The surface in question belongs to a SnoaL-like domain-containing protein, where helices, loops and a few strand residues form a patch of mixed hydrophobic and charged side chains. A nanobody covers it with its three binding loops, CDR1 to CDR3. The structures and binding effects described here are computed predictions, not measurements.

Target sequence: MDTKTLIATYFEAFNAGQTDRMLDLLHDEVEHHVNEGQIRKGKDLFARFNAHMTECYRENLTDMVIFANEAGDRAAAEFVVNGTYLSTDEGLPPANGQTYRLPAGSFFTIRDGKISRVTTYYNLADWMRQVAG

Starting nanobody: QVQLQESGGGLVQPGGSLRLSCAASGSFFGFGAIGWYRQTPGNQRELVATIYLLDITKYADSLKGRFTISRENAENTVYLQMNSLKPEDTAIYYCKYSGPFRRGSPDSYWGQGTQVTVSS

Predicted starting complex, target first:
């Protein structure tokens, strides 16, 4: 599977709520670099993060553009997160069903045909203003 | 890790005012929420007020209007201004740091507490 197809499949699985498909695309040693957070290593921590996000948020990604380098070991994606804040994420303002639209970017490394790093960036202050009504 | 130190407690008459301070230090202070909680003997700690990133605030419904939480720019200090104090406000007041899970800081931290006594 070429790199752009791998990344597209990963995001299709995200939008379909298919966590097992997402995990199957990850390297066992995957690193998850969350926005302004600590690095998390391995599929178990990735799955726990995804479960937490699914509890607190419902998100659909649109306007996706995927890039890959010639060697196919690096990729990037630019997209928009369209979300609803369902359950309070501790340390952030209370949830009451607020909707938000958030431009975001993700960066990837690929090893042995699997995603070995997912790094995600977005403007947290922008999100805070949208949900803190 | 985050370290929290409360100050500003004391004895005050009903109708009086106090200002509590929570000085915070640590590698991730600016990412989470700082909240004030209070505890009376024999009871669990209850939320008083919380301040979030961008100085967004939330208060316990029964205390809204009498208590104000704030943070000074360029300071690692959160304040609780308590006005129109009543004997039922007598408690140990604790500050708490809550790091959001999505930012990779799932742990919370408590200060040692400061006593507020409102004597009739």
């Amino acid at each position: 599977m070429d790199t752009k197809t791998l990344i597209a499949t990963y995001f299709e699985a995200f939008n379909a709520g298919q966590t097992d498909r997402m995990l199957d695309l990850l390297h066992d040693e995957v690193e998850h670099h969350v926005n302004e957070g600590q690095i998390r290593k391995g599929k178990d921590l990735f799955a726990r993060f995804n479960a937490h996000m699914t509890e607190c948020y419902r998100e659909n990604l649109t306007d996706m553009v995927i890039f890959a380098n010639e060697a196919g070991d690096r990729a990037a994606a630019e997209f928009v997160v369209n979300g609803t804040y369902l359950s309070t994420d501790e340390g952030l303002p209370p949830a009451n069903g607020q909707t938000y639209r958030l431009p975001a970017g993700s960066f990837f490394t690929i090893r042995d045909g699997k995603i070995s790093r997912v790094t995600t960036y977005y403007n947290l202050a922008d999100w805070m203003r949208q949900v803190a009504g | 890790q985050v370290q929290l130190q409360e100050s500003g407690g004391g004895l005050v008459q009903p109708g009086g005012s106090l200002r509590l301070s929570c000085a915070a230090s640590g590698s991730f202070f600016g990412f989470g929420a700082i909240g004030w909680y209070r505890q009376t003997p024999g009871n669990q700690r209850e939320l008083v007020a919380t301040i979030y990133l961008l100085d967004i605030t939330k208060y316990a419904d029964s205390l809204k209007g009498r208590f104000t939480i704030s943070r000074e720019n360029a300071e690692n200090t959160v304040y609780l201004q308590m006005n129109s104090l009543k004997p039922e406000d007598t408690a140990i007041y604790y500050c708490k740091y809550s790091g959001p899970f999505r930012r990779g800081s799932p742990d919370s931290y408590w200060g040692q507490g400061t006593q507020v006594t409102v004597s009739s």

Residues are numbered sequentially along each chain, not by an antibody scheme. Each candidate is made from, and compared with, the best design so far, called the parent.

## G104L

Q: The binder's Gly104, in CDR3, only grazes the target's Arg40. Briefly, what does G104L do to predicted binding?

A: It improves it. Leucine rests against the target's Gln38 and Arg40, probably covering surface that glycine, with no side chain, leaves open. This candidate becomes the parent.

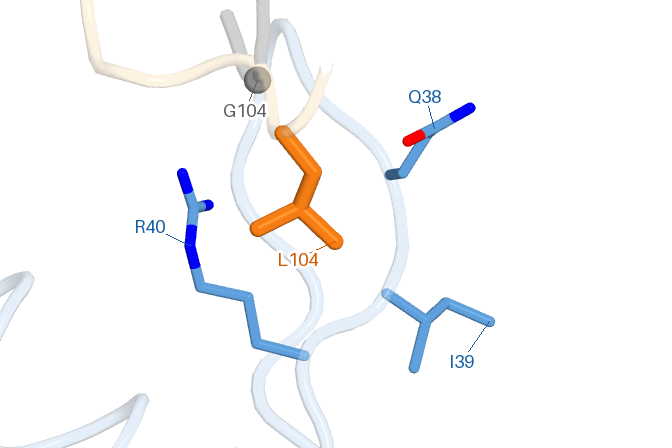
G104L near the target's Gln38 and Arg40, with the old binder overlaid on the new pose (old side chain gray, new one orange, target residues blue). Each close-up shows one of several predicted models, with close polar atoms joined by dashes; the text goes by what most predictions agree on, which may be fewer bonds.

## R103F/L104G

Q: The binder's Arg103 skims the target's Glu36 and Arg40, while Leu104 lies against Gln38 and Arg40. Say we engineer in R103F/L104G: predicted gain, loss or no real change?

A: A gain. Phe103 meets the target's Glu36, Leu92 and Leu124, while Gly104 gives up most of the leucine's contact. The candidate differs from the start only by R103F, so the ring can take credit, probably because it suits two leucines better than a charged arginine does. This is the new parent.

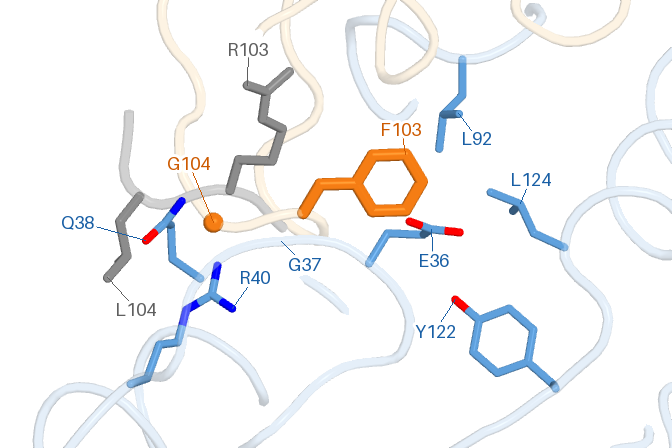
R103F/L104G with the target's Glu36, Gln38, Arg40, Leu92 and Leu124.

## F103Y

Q: The binder's Phe103 touches the target's Glu36, Leu92 and Leu124. With F103Y, would predicted binding get stronger?

A: No, it is predicted to weaken. Tyrosine keeps Glu36 but loses both leucines, suggesting that its hydroxyl fits poorly in this hydrophobic spot. Phe103 stays.

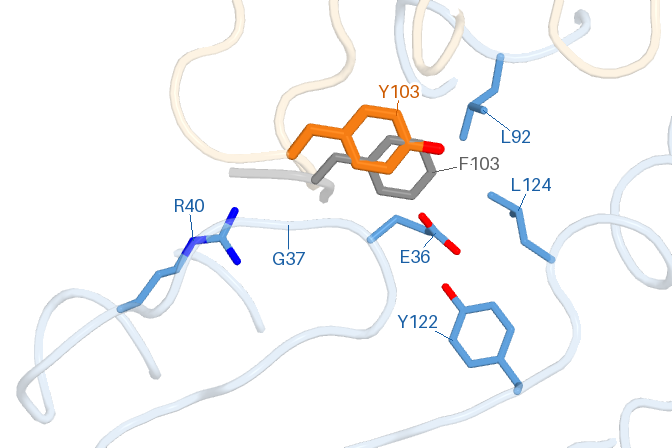
F103Y with the target's Glu36, Leu92 and Leu124.

## R102W

Q: The binder's Arg102 lies against the target's Met53, Leu92 and Trp127 and hydrogen-bonds to Tyr57. In short, how does R102W affect modelled binding?

A: It impairs it. Tryptophan trades all those partners for the target's Arg40, and the binder's Phe103 loses the target's Leu124. The broad, rigid ring probably cannot follow arginine's slender path. The parent is kept.

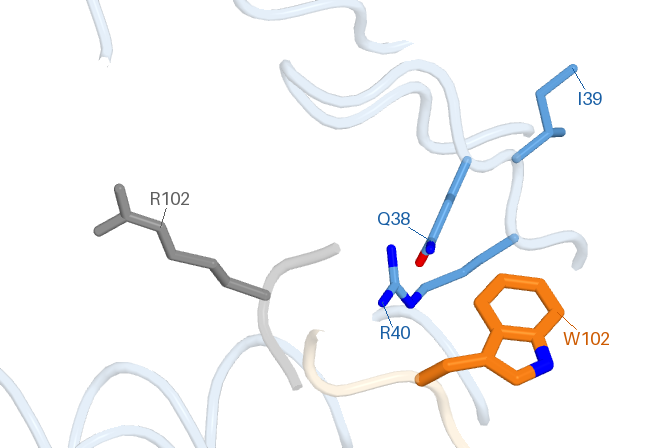
R102W near the target's Gln38, Ile39 and Arg40, with the old binder overlaid on the new pose.

## F31H

Q: In CDR1, the binder's Phe31 leans on the target's Glu36. Suppose we introduce F31H: is the prediction a gain, a loss or no real change?

A: A gain. Histidine touches the same glutamate, and the binder's Lys58 loses a hydrogen bond to the target's Ala132 backbone, so the contacts do not explain the result. A smaller, polar ring may simply suit an acidic neighbour. F31H joins R103F in the parent.

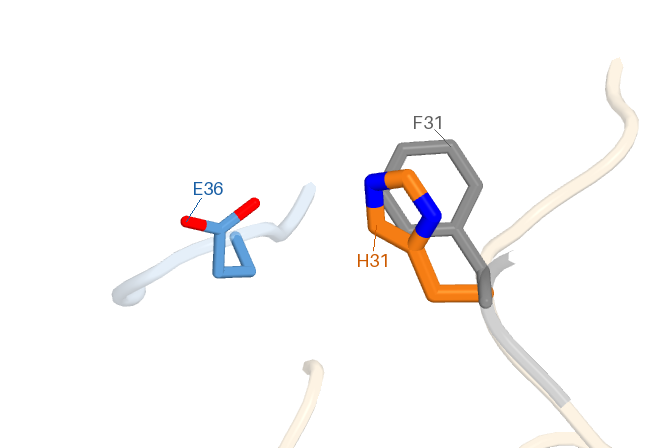
F31H beside the target's Glu36.

## R102Y

Q: The binder's Arg102 now contacts the target's Met53, Tyr57, Leu92 and Trp127, forms a salt bridge with Glu59, and hydrogen-bonds to Tyr122 and, through backbone, Asp89. Would R102Y strengthen computed binding?

A: No, it would weaken it. Tyrosine settles against the target's Glu36, Leu92 and Leu124, without the salt bridge or hydrogen bonds. Taken with the tryptophan result, this suggests that the site needs arginine's reach and charged tip. Arg102 remains.

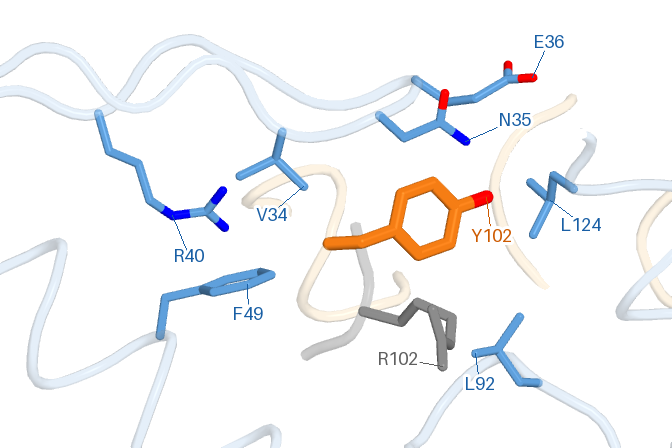
R102Y with the target's Glu36, Leu92 and Leu124.

## I56V

Q: In CDR2, the binder's Ile56 touches the target's Ala132. Briefly, I56V and predicted binding?

A: No real effect. Valine still reaches Ala132, so isoleucine's extra carbon seems dispensable. The parent is unchanged.

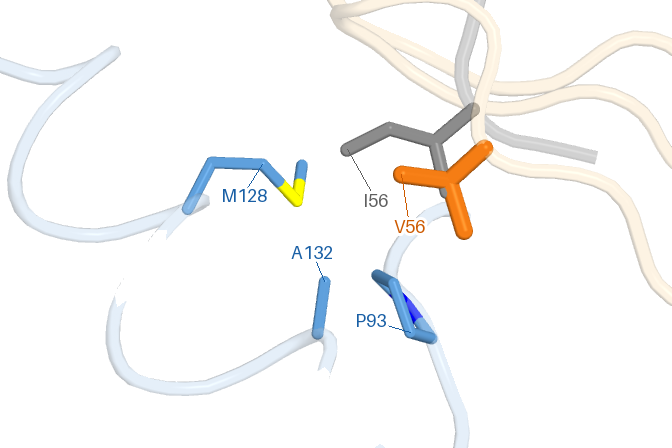
I56V with the target's Pro93, Met128 and Ala132.

## H31Y

Q: The binder's His31 sits against the target's Glu36. Say we build in H31Y: gain, loss or no real change in modelled binding?

A: A loss. Tyrosine keeps the contact and even adds a hydrogen bond to Glu36, but the binder's Phe101 parts from the target's Cys56 and Asp89. The cause is uncertain, though both larger rings tried at 31 trail histidine, so size may matter. His31 is retained.

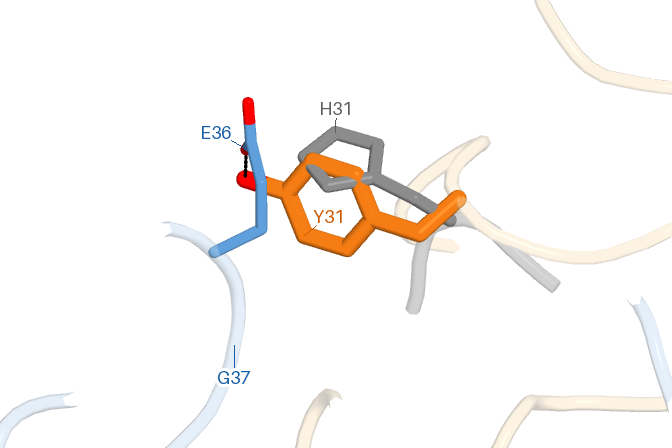
H31Y with the target's Glu36 and Gly37.

## F101M

Q: The binder's Phe101 contacts the target's His52, Cys56 and Asp89, with a backbone hydrogen bond to the last. If the binder carried F101M, would predicted binding be stronger?

A: No, it would stay about the same. Methionine lies against the target's Phe49 and His52 and preserves the backbone bond, apparently an even trade. The parent stands.

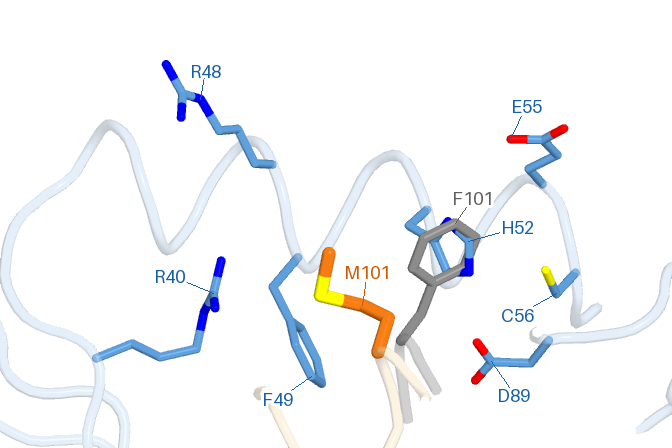
F101M with the target's Phe49, His52, Cys56 and Asp89.

## H31L/G99S

Q: The binder's His31 rests on the target's Glu36, and its Gly99 just brushes Glu90. What does H31L/G99S do to computed binding?

A: It impairs it. Leu31 hardly reaches the target's Glu36, and Ser99 gets no better hold on Glu90. Leucine may be a poor neighbour for the acid, or serine may restrict CDR3, but the two effects cannot be separated. Neither mutation is kept.

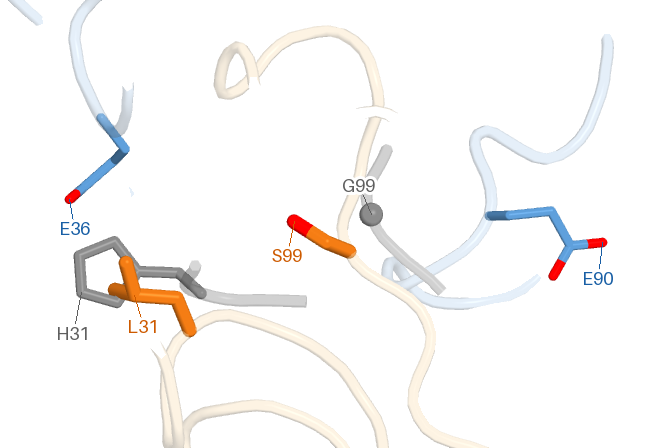
H31L/G99S with the target's Glu36 and Glu90.

## P106L

Q: The binder's Pro106 makes glancing contact with the target's Arg40 and His52. Suppose we add P106L: predicted gain, loss or no real change?

A: A loss. Leucine only skims the target's Arg48 and His52, and the binder's Phe103 gains a backbone hydrogen bond to the target's Gln38. These contacts offer no explanation, but proline's rigidity may help shape CDR3. Pro106 stays.

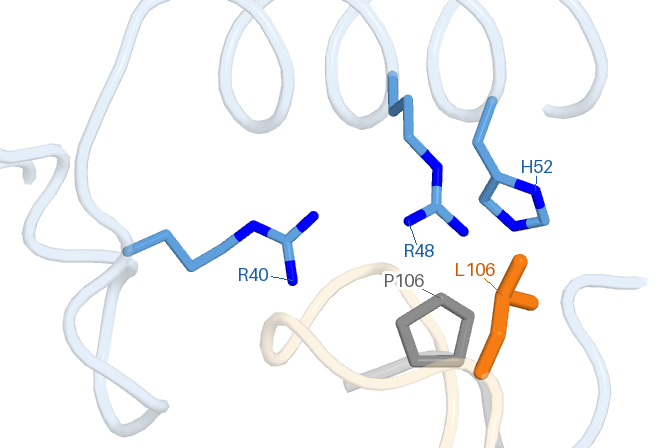
P106L with the target's Arg40, Arg48 and His52.

## F28V

Q: The binder's Phe28, in CDR1, has no lasting contact with the target. Would F28V make modelled binding stronger?

A: No, it would be much the same. Valine also stays clear of the target, so this position probably contributes little. The parent carries on.

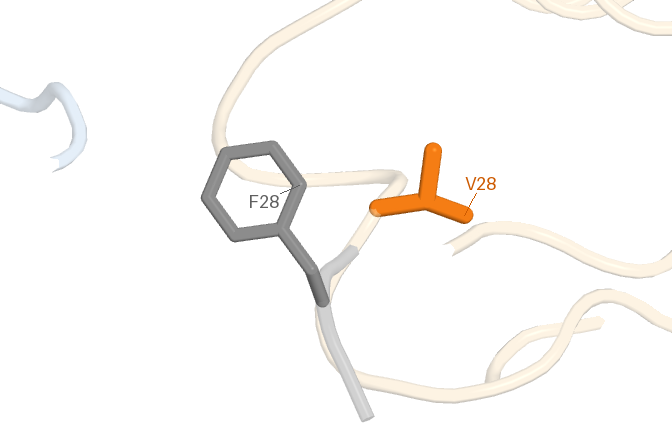
F28V, with the old binder overlaid on the new pose and no target residue near enough to draw.

## A33S/F101A

Q: The binder's Ala33 sits on the target's Gly91, and Phe101 meets His52, Cys56 and Asp89. In brief, A33S/F101A and predicted binding?

A: No real effect. Ser33 still touches the target's Gly91, while Ala101 keeps His52 and the backbone bond to Asp89. Unless the mutations offset each other, the ring at 101 appears expendable. Neither is adopted.

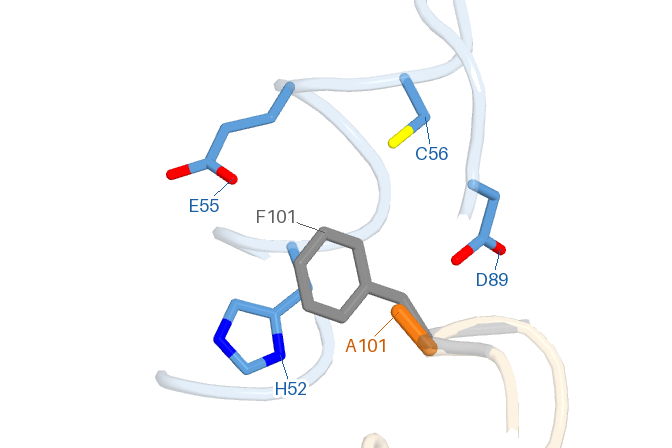
F101A with the target's His52, Cys56 and Asp89.

## F29S/F101A

Q: The binder's Phe29 has no steady partner, while Phe101 touches the target's His52, Cys56 and Asp89. Say we engineer in F29S/F101A: gain, loss or no real change in computed binding?

A: No real change. Ser29 grazes the target's Glu36, whose backbone gains a hydrogen bond from the binder's His31. Ala101 again holds the target's His52 and Asp89, further suggesting that its side chain matters little. The parent remains.

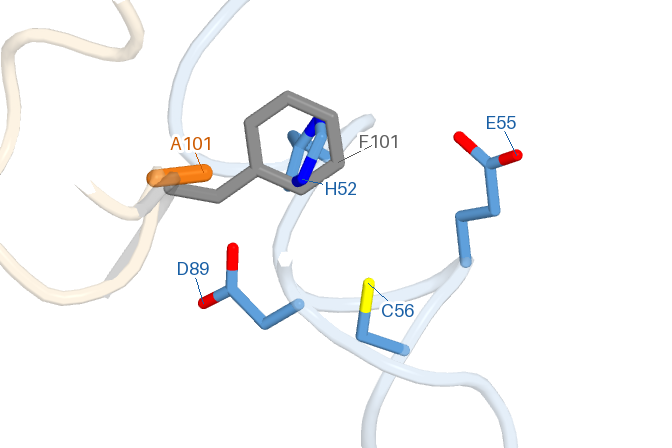
F101A beside the target's His52, Glu55, Cys56 and Asp89.

## A33F

Q: The binder's Ala33 lies against the target's Gly91. If the binder carried A33F, would predicted binding get stronger?

A: No, it is predicted to be far weaker. The candidate has no reliable modelled placement on the target, so its contacts cannot be read. Most likely a gap that takes alanine or serine has no room for a phenyl ring. Ala33 is kept.

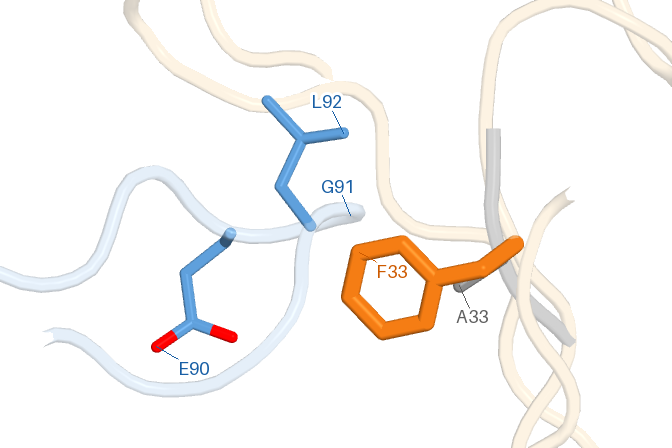
A33F overlaid on the earlier design's pose, with the target's Glu90, Gly91 and Leu92.

## I56V/S105E

Q: The binder's Ile56 contacts the target's Ala132, and Ser105 lightly brushes Gln38. Briefly, how does I56V/S105E affect modelled binding?

A: It impairs it. Val56 keeps the target's Ala132, and Glu105 makes fuller contact with Gln38. Since I56V alone is neutral, S105E is the likely cause. Its charge or bulk may shift CDR3, as the binder's Phe101 loses side-chain contacts, but the reason is unclear. The parent is unchanged.

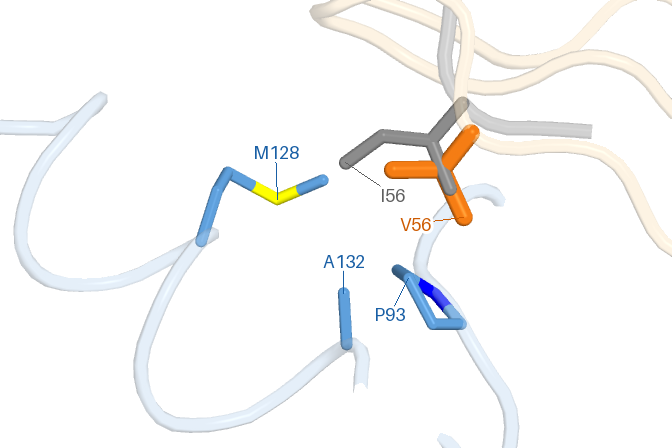
I56V near the target's Pro93, Met128 and Ala132.

## What the target wants

The best design carries F31H/R103F. It is predicted to bind far better than the start, with a confidently modelled interface.

Final nanobody: QVQLQESGGGLVQPGGSLRLSCAASGSFFGHGAIGWYRQTPGNQRELVATIYLLDITKYADSLKGRFTISRENAENTVYLQMNSLKPEDTAIYYCKYSGPFRFGSPDSYWGQGTQVTVSS

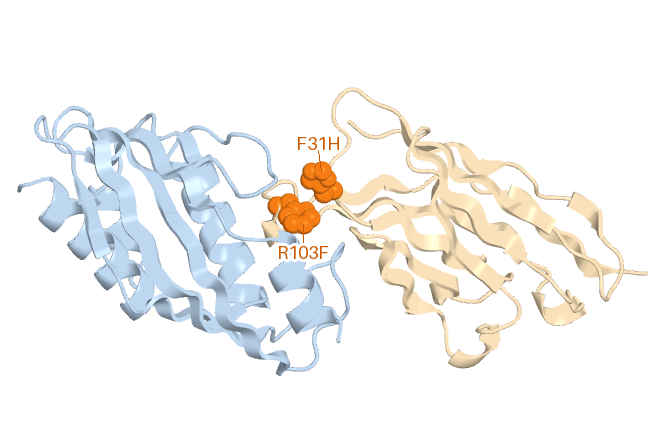
The whole final complex, with the target pale blue, the binder pale orange and the side chains that differ from the start as orange spheres.

The predictions favor an interface centred on the binder's CDR3. Position 102 prefers arginine, which reaches past hydrophobic target residues to Glu59 and Tyr122. Position 103 prefers phenylalanine, set against the target's Leu92 and Leu124. Position 101 bonds to the target's Asp89 through backbone and appears tolerant of smaller side chains.

In CDR1, the predictions favor histidine at 31, beside the target's Glu36, and a small residue at 33, facing Gly91. In CDR2, the binder's Tyr52 covers the target's Gly91 to Pro93, while Leu53 and Leu54 meet the helix bearing Met128, though none of the three is tested here.

The changes to avoid, by these predictions, are bulk at 33, tyrosine at 31 or 103, tryptophan or tyrosine at 102, leucine in place of Pro106 and probably glutamate at 105.